Mutational analysis of a nanobody designed against an EthD family reductase

Target, an EthD family reductase from Pseudomonadota: MIRITGTYVWREGARFDHETYEREHMALTRELLTPLGLTRLEAERFLHPKGPRAGEPVAATNAYFASLEQAQAALAQAGAQLAAHVAQYTDLQPQLRLSQLTSIA

Starting nanobody: QVQLQESGGGLVQPGGSLRLSCAASGFTFSKASMSWVRQAPGEGREWVSVISPNGGTTYYVDSVKGRFTIARDNVKNTLYLLMDSLKSDDTAVYYCAKWSIDLGLNYYFYWGQGTQVTVSS

In silico complex, binder last:
């Protein structure tokens, strides 16, 4: 199983609208990626009781695919539309990672 | 080398129309997602519209929905933005942009030099 993670790291003076991200961006992501092999989608909100400090993560998207080929195709085909939508909820740029998952338990 | 050349900007009155063009070379145009991005004076960049490689999927920012149409001609390697019912808020430099992501998951847009659109009463 392959996972694409996009992590938003806080910067002093940044803006992040969690409500728009979790509803509108996640709905768009599911719509665009489902026909490209998306099997699971998660939005993480990192908890900061006193507010985030620069360098700390505030949100992350986790998108799951059965194969590396599907994950790479999804980024190539849908990445531009997803990147264009980011400005609607944040002035941060997500840091992307790709990982292979092995189920242990 | 990726080259993007915008044209078709100009001065129009409110309610008027323009067609922007972007001539593309240096890459396989039919395999690339393409965008129009605008920047008004003193403001950040705003993604106006995005079109998929085959043209089957489009995105528009809410402020232009129903007024602007993105299109592409994969034979002529040309991207278009048809702008109708123009408003003063549409005044900006409009850029053609190409999406890219490499095997290391670094992503970026290639940009043209832009074409000025001015809507004034």

The site spans a helical stretch of the target, from Leu75 onward, and a loop and strand running from Gln93 to Leu98. On the helical side, binder Trp99 of CDR3 lies over target Gly79, Ala80 and Ala83, and binder Ile101 meets target Leu75. Binder Val50 and Tyr59 of CDR2 rest against target Gln81, and framework Trp47 against target Ala84. On the other side, binder Leu105 covers target Leu96, Arg97 and Leu98, while binder Tyr107 contacts target Leu96 and hydrogen-bonds to Gln93.

All structures and outcomes here are computed predictions, not laboratory measurements. Numbering is sequential along each chain and follows no antibody scheme. Mutations are always in the binder, and each variant is built on and compared with the running best, initially the starting nanobody.

Tyr59Ile + Leu105Tyr reduces predicted binding. It replaces the aromatic ring beside target Gln81 with a branched aliphatic group and puts a larger ring where leucine meets target Leu96 to Leu98. The variant cannot be placed reliably on the target, so its contacts are unknown and either mutation could be responsible.

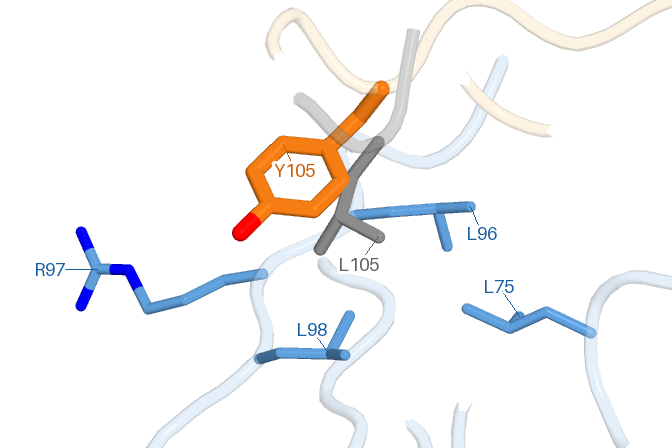
Leu105Tyr near target Leu96, Arg97 and Leu98, with the old side chain gray, the new one orange and target residues blue. The close-ups each come from a single predicted structure, whose polar contacts are dashed; the description keeps to bonds found in a majority of the models.

Thr57Ser + Trp99Phe improves predicted binding and becomes the running best. Binder Phe99 keeps the contacts with target Gly79 and Ala80 but not Ala83, while position 57 exchanges a faint touch on target Gln81 for one on Leu32. A smaller ring may sit more easily on this glycine and alanine surface, although the two mutations are not tested separately.

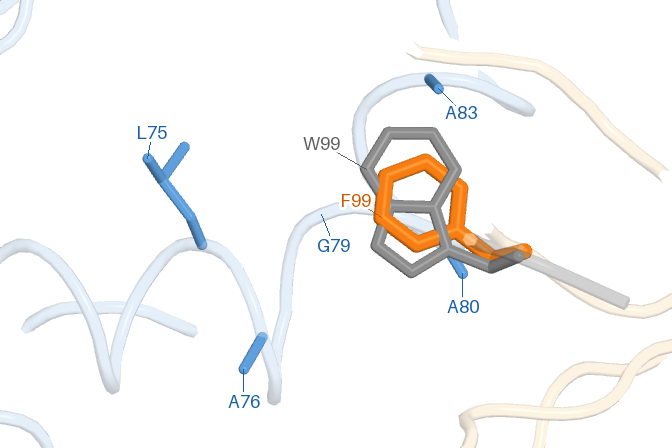
Trp99Phe beside target Gly79, Ala80 and Ala83.

With Val50Asn + Tyr59Leu, the modelled interaction gets much weaker. In the running best, binder Val50 contacts target Ala80 and Gln81, and binder Tyr59 also leans on that glutamine. No dependable complex emerges for the variant. A polar amide in place of valine, together with the loss of the ring, plausibly erodes CDR2 packing on the helix.

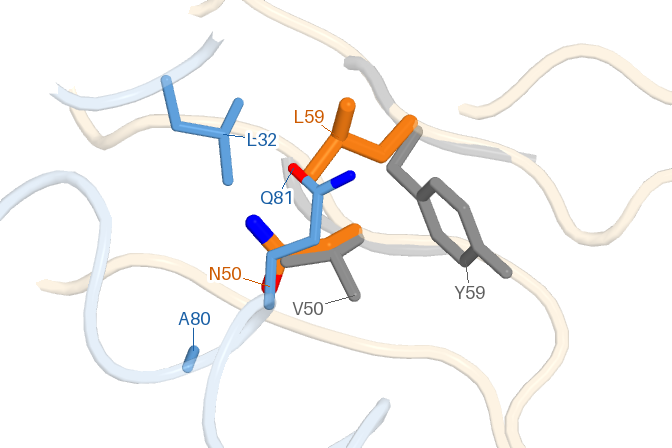
Val50Asn and Tyr59Leu with target Leu32, Ala80 and Gln81.

Val50Gln + Pro53Leu is far inferior by the score. The original residues touch target Ala80 and Gln81, and Gln77, respectively; where their replacements lie is uncertain. Position 50 again receives a polar group, and removing proline may loosen the shape of CDR2.

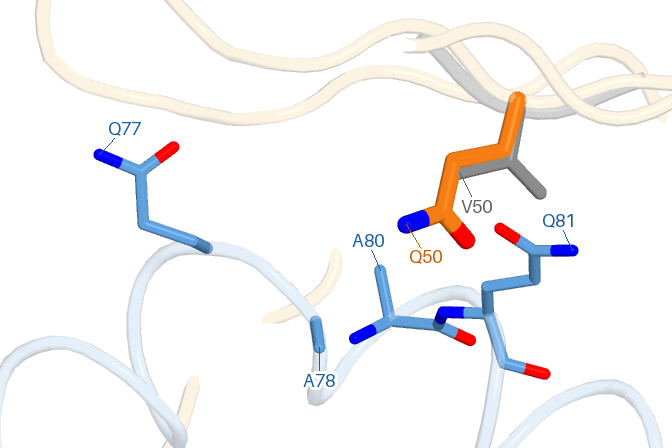
Val50Gln near target Gln77, Ala80 and Gln81.

Ser33Ile + Ser52Leu + Phe99Lys + Ile101Val is predicted to destabilize the complex greatly, leaving no well-defined binding mode. Isoleucine lacks the hydroxyl of binder Ser33, a CDR1 residue that hydrogen-bonds to the backbone of target Ala76. Lysine brings a charge to the position facing target Gly79 and Ala80, which offer no countercharge. Both are plausible costs, mixed with a larger residue near target Gln77 and a shorter one at Leu75.

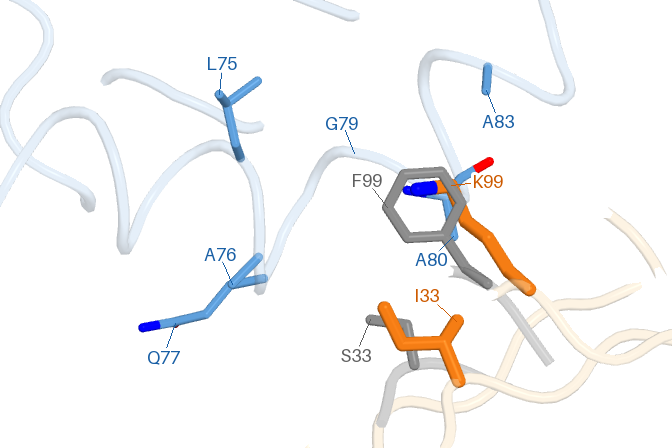
Phe99Lys and Ser33Ile with target Ala76, Gly79 and Ala80.

Phe99Leu + Leu105Phe sharply reduces predicted binding. The pair takes the ring away from target Gly79 and Ala80 and adds one at the position facing target Leu96 to Leu98. The resulting pose is unreliable. Since both positions remain hydrophobic, shape appears to matter at one or both.

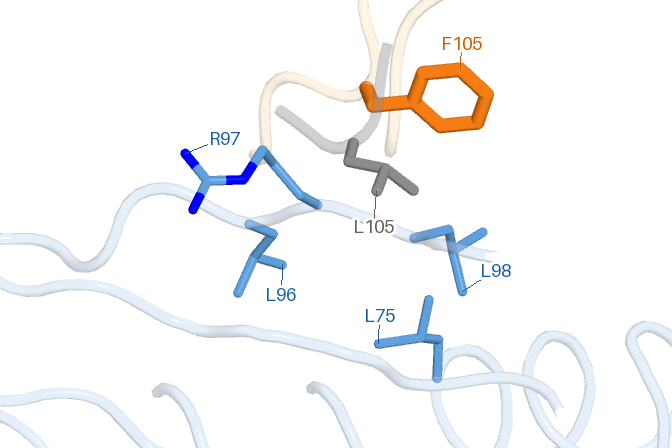
Leu105Phe beside target Leu96, Arg97 and Leu98.

For Ser33Leu + Ser52Gln + Pro53Gln + Phe99Trp, the modelled interaction is much weaker, and the binder has no settled position. Tryptophan at 99 is compatible with the starting complex, so suspicion falls more on the other mutations. All three enlarge binder residues close to target Ala76 and Gln77, where room may be limited.

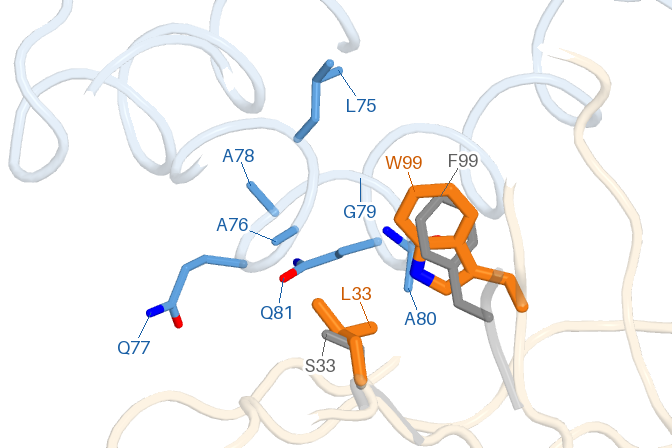
Phe99Trp and Ser33Leu along target Leu75 to Gln81.

Ile101Val + Leu105Met + Tyr107Trp + Phe109Val scores as far inferior to the running best. It alters much of the CDR3 surface at once: the contacts of position 101 with target Leu75, of 105 with the strand, of 107 with target Ala83, Gln93, Pro94 and Leu96, and of 109 with target Ala83. Without a trustworthy structure, the loss cannot be traced to any one of them.

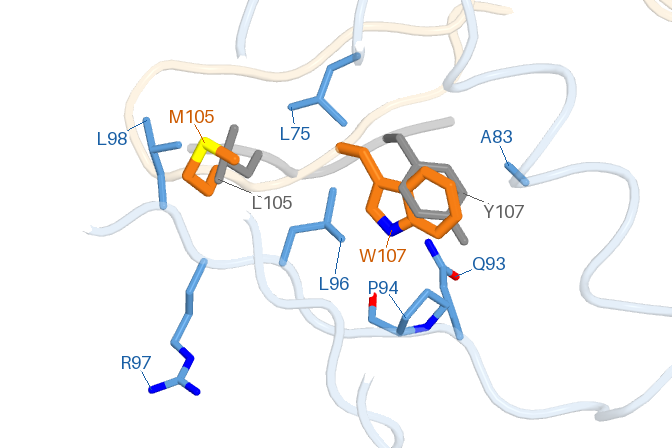
Tyr107Trp and Leu105Met with target Ala83, Gln93, Pro94 and Leu96.

Ile101Leu + Phe109Pro greatly reduces predicted binding and yields no clear pose. Beforehand, binder Ile101 rests on target Leu75 and binder Phe109 on target Ala83. Proline removes an aromatic ring and restricts the backbone, which could distort CDR3, although the shifted branching at 101 may also count.

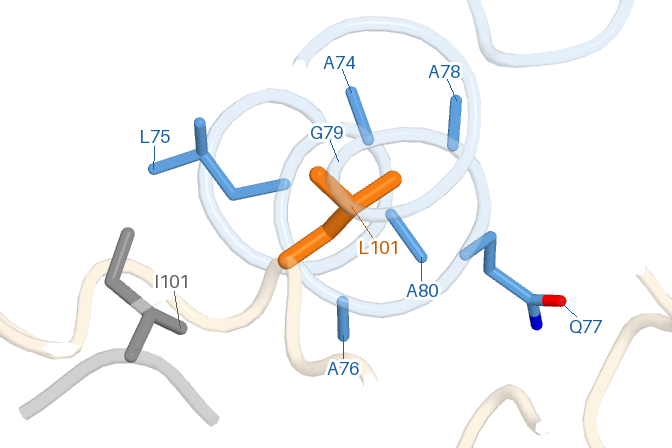
Ile101Leu beside target Ala74 to Ala80.

Tyr59Ser + Ile101Gln is predicted to be strongly destabilizing. Serine is probably too short to replace the ring against target Gln81, and glutamine is a polar partner for the hydrophobic target Leu75. These readings rest on the old contacts, because the new arrangement is unresolved.

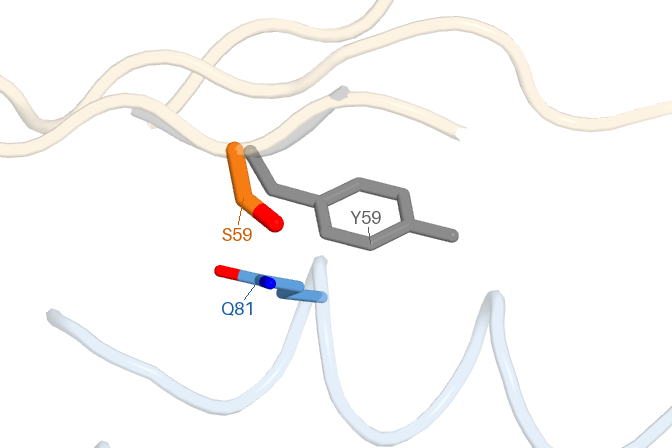
Tyr59Ser with target Gln81.

With Lys31Asp + Leu105Asn + Asn106Ser + Tyr107Trp, the modelled interaction gets stronger, and all four mutations are carried forward. Position 105 trades side-chain packing on the strand for a backbone-to-backbone hydrogen bond with target Leu96. Where binder Asn106 had no stable contact, Ser106 lies against target Gln93 and hydrogen-bonds both to it and to the backbone of Pro94. Binder Trp107 retains the tyrosine's partners, reaches target Val86 and adds a backbone hydrogen bond to Gln93. Position 31 has no lasting contact before or after.

Elsewhere, binder Ser52, Pro53 and Leu103 gain contacts with target Gln77, Ala76 and Leu96, respectively, while binder Val50 loses target Gln81. CDR3 seems to fit the loop and strand more closely through hydrogen bonds. Tyr107Trp also occurs in an earlier, much weaker variant, so it does not guarantee a gain.

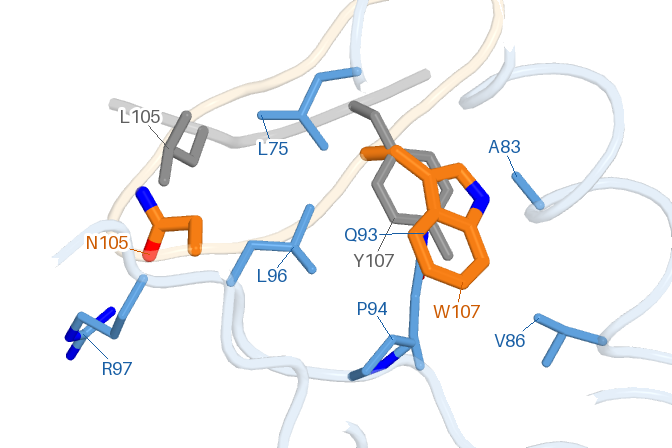
Tyr107Trp and Leu105Asn with target Val86, Gln93, Pro94 and Leu96.

Tyr59Thr + Tyr108Ser is far inferior by the score. Binder Thr59 contacts and hydrogen-bonds to target Gln77 instead of resting on Gln81, and position 108 loses a marginal touch on target Gln93. Binder Trp47 and Val50 pick up new helix contacts, but Ser52 and Pro53 each lose one, and binder Gly104 loses its hydrogen bond to target Gln95. The nanobody appears to shift, at a cost the new hydrogen bonds do not repay.

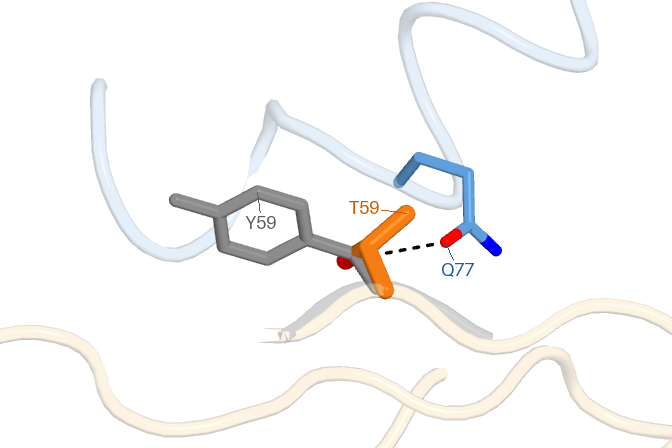
Tyr59Thr with target Gln77.

Leu103Asp + Gly104Tyr markedly reduces predicted binding. Binder Leu103 nestles against target Leu96 and Leu98, whereas aspartate makes no persistent contact. The backbone of binder Gly104 hydrogen-bonds to target Gln95 and Leu96, whereas tyrosine only grazes Leu96. Binder Ser106 also lets go of target Gln93, although binder Asn105 and Trp107 gain packing on target Leu96 and Leu82. A charge probably suits the leucine patch poorly, and the loop may need glycine's flexibility to meet the strand.

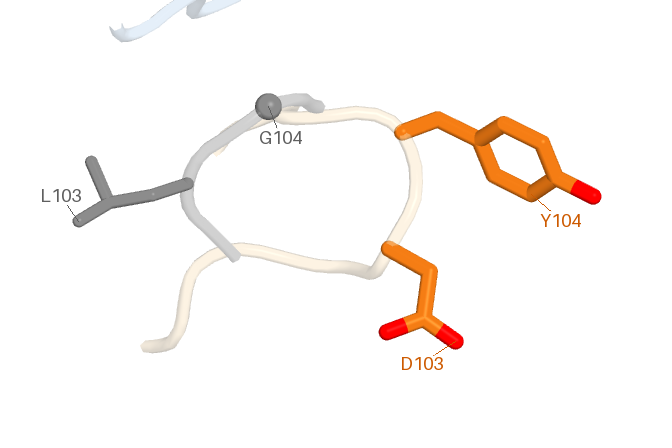
Close-up of Leu103Asp and Gly104Tyr.

Under Pro53Lys + Tyr59Thr + Phe99Thr + Gly104Phe, the modelled interaction weakens greatly and no reliable pose remains. The first three mutations replace residues that line the target helix from Ala76 to Ala83, and the fourth replaces the glycine bonded to the strand. Both halves of the interface are probably disturbed.

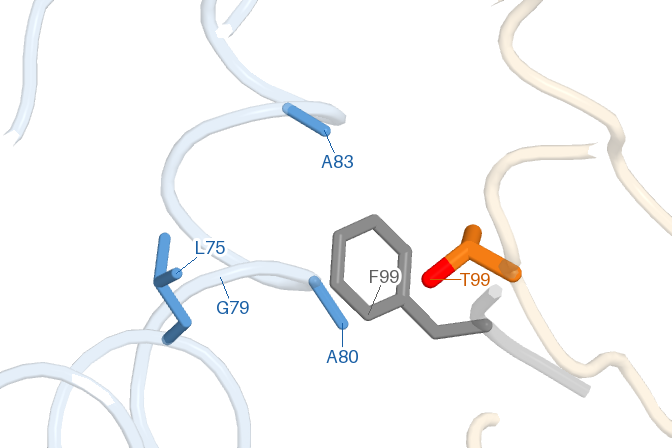
Phe99Thr near target Gly79, Ala80 and Ala83.

Ser57Thr + Trp107Ile is predicted to destabilize the complex severely, leaving its geometry uncertain. Binder Ser57 has no consistent contact and merely reverts to the starting residue. The likelier cause is at 107, where isoleucine could hardly span target Ala83, Val86, Gln93, Pro94 and Leu96 as the indole does.

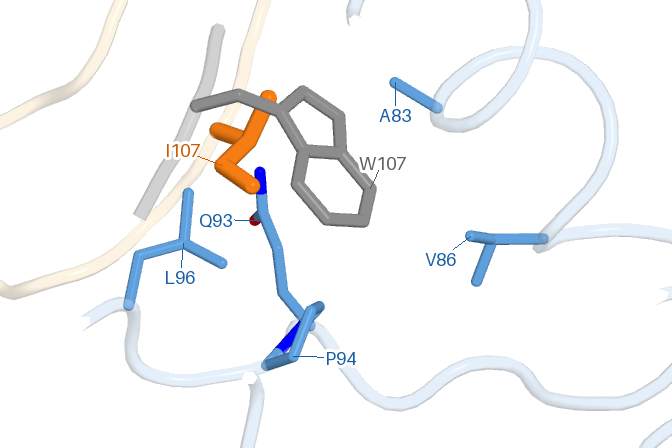
Trp107Ile among target Ala83, Val86, Gln93, Pro94 and Leu96.

Ser33Asn + Tyr108Gln leaves predicted binding much reduced, with no convincing placement. In the running best, binder Ser33 only brushes target Ala76, Gln77 and Ala80, and binder Tyr108 scarcely reaches target Gln93. Such light contacts do not explain so large a loss.

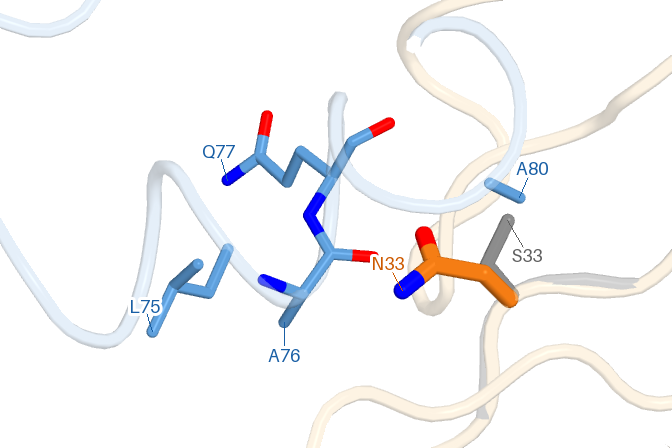
Ser33Asn near target Ala76, Gln77 and Ala80.

Tyr59Phe + Phe109Tyr is superior by the score and becomes the running best. Binder Phe59 still rests on target Gln81, suggesting that this contact needs no hydroxyl. Position 109 goes from packing against target Ala80 and Ala83 to skimming them and Ala84. Binder Val50 gains target Ala80, and binder Ser52 loses target Gln77. These small shifts give no clear reason for the improvement.

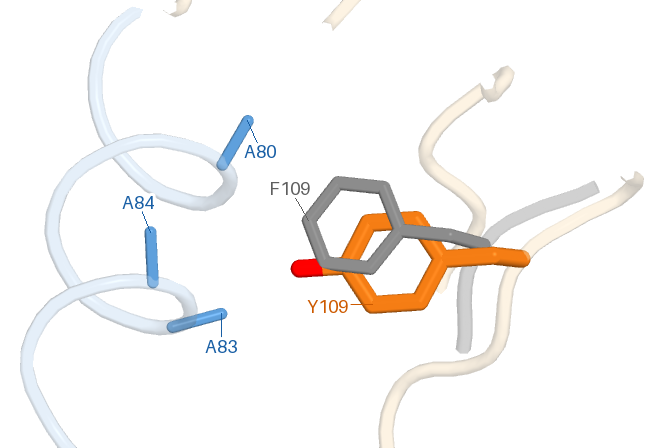
Phe109Tyr beside target Ala80, Ala83 and Ala84.

Val50His + Leu103Phe + Ser106Leu + Tyr109Phe makes the modelled interaction far weaker, and its contacts cannot be assigned. Leucine at 106 has no hydroxyl to offer target Gln93 or the Pro94 backbone, and histidine at 50 may crowd target Ala80. Their effects cannot be separated from the new ring facing target Leu96 and Leu98 or the reversion at 109.

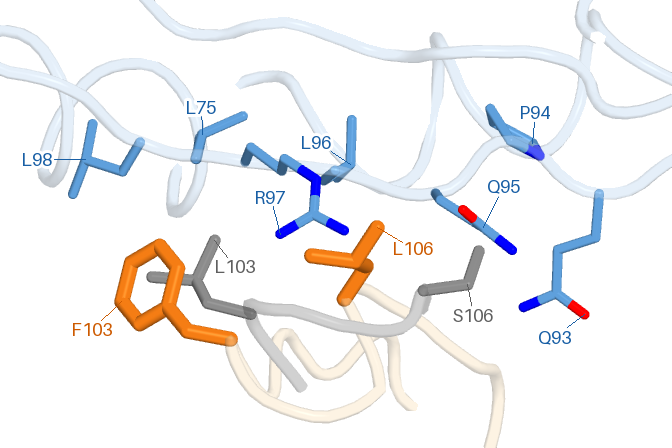
Leu103Phe and Ser106Leu along target Gln93 to Leu98.

Ser57Asp + Phe99Tyr + Leu103Trp + Trp107Tyr leaves predicted binding essentially unchanged, and the running best is retained. Binder Trp103 keeps target Leu96 and Leu98 and adds Ile4, Leu75 and Arg97. Meanwhile binder Tyr107 gives up target Val86, binder Tyr99 gives up target Ala83, and position 57 stays peripheral. Gains and losses may cancel, and positions 99 and 107 appear to accept more than one kind of ring.

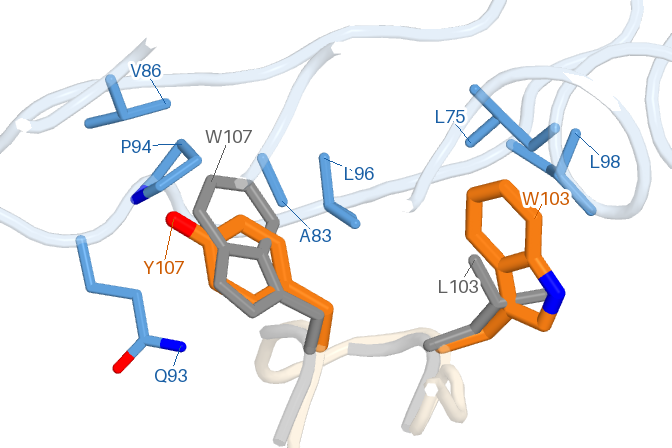
Trp107Tyr and Leu103Trp with target Leu75, Val86, Leu96 and Leu98.

The best design overall carries Lys31Asp + Thr57Ser + Tyr59Phe + Trp99Phe + Leu105Asn + Asn106Ser + Tyr107Trp + Phe109Tyr. Its predicted binding is greatly improved over the start, and its interface is modelled with confidence.

Final nanobody: QVQLQESGGGLVQPGGSLRLSCAASGFTFSDASMSWVRQAPGEGREWVSVISPNGGSTFYVDSVKGRFTIARDNVKNTLYLLMDSLKSDDTAVYYCAKFSIDLGNSWYYYWGQGTQVTVSS

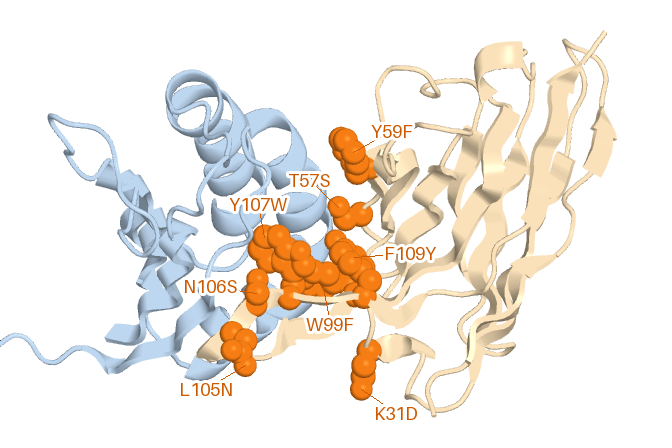
The whole final complex, with the target pale blue, the binder pale orange and side chains that differ from the start as orange spheres.

The predictions favor a binder that covers the target helix with nonpolar side chains while hydrogen-bonding to the neighboring loop and strand. Because every variant combines mutations, the preferences at single positions are inferences. On the helix, they point to an aromatic ring at binder 99 over target Gly79, Ala80 and Ala83, and another at binder 59 against target Gln81, both phenylalanine in the best design. Around these, binder Ile101 meets target Leu75, the small Ser33 bonds to the backbone of target Ala76, Pro53 lies on target Ala76 and Gln77, Val50 on target Ala80, and Trp47 on target Ala84.

Along the loop and strand, the predictions favor a hydrophobic residue at binder 103 for target Leu96 and Leu98, backbone hydrogen bonds from binder Gly104 and Asn105, and a small hydroxyl side chain at 106 for target Gln93 and Pro94. A large aromatic residue at 107 bridges this region and the helix. They disfavor combinations that remove the ring at 59, 99, 107 or 109, put polar residues at 50 or 101, enlarge 33 or 104, replace Pro53, or place a negative charge at 103.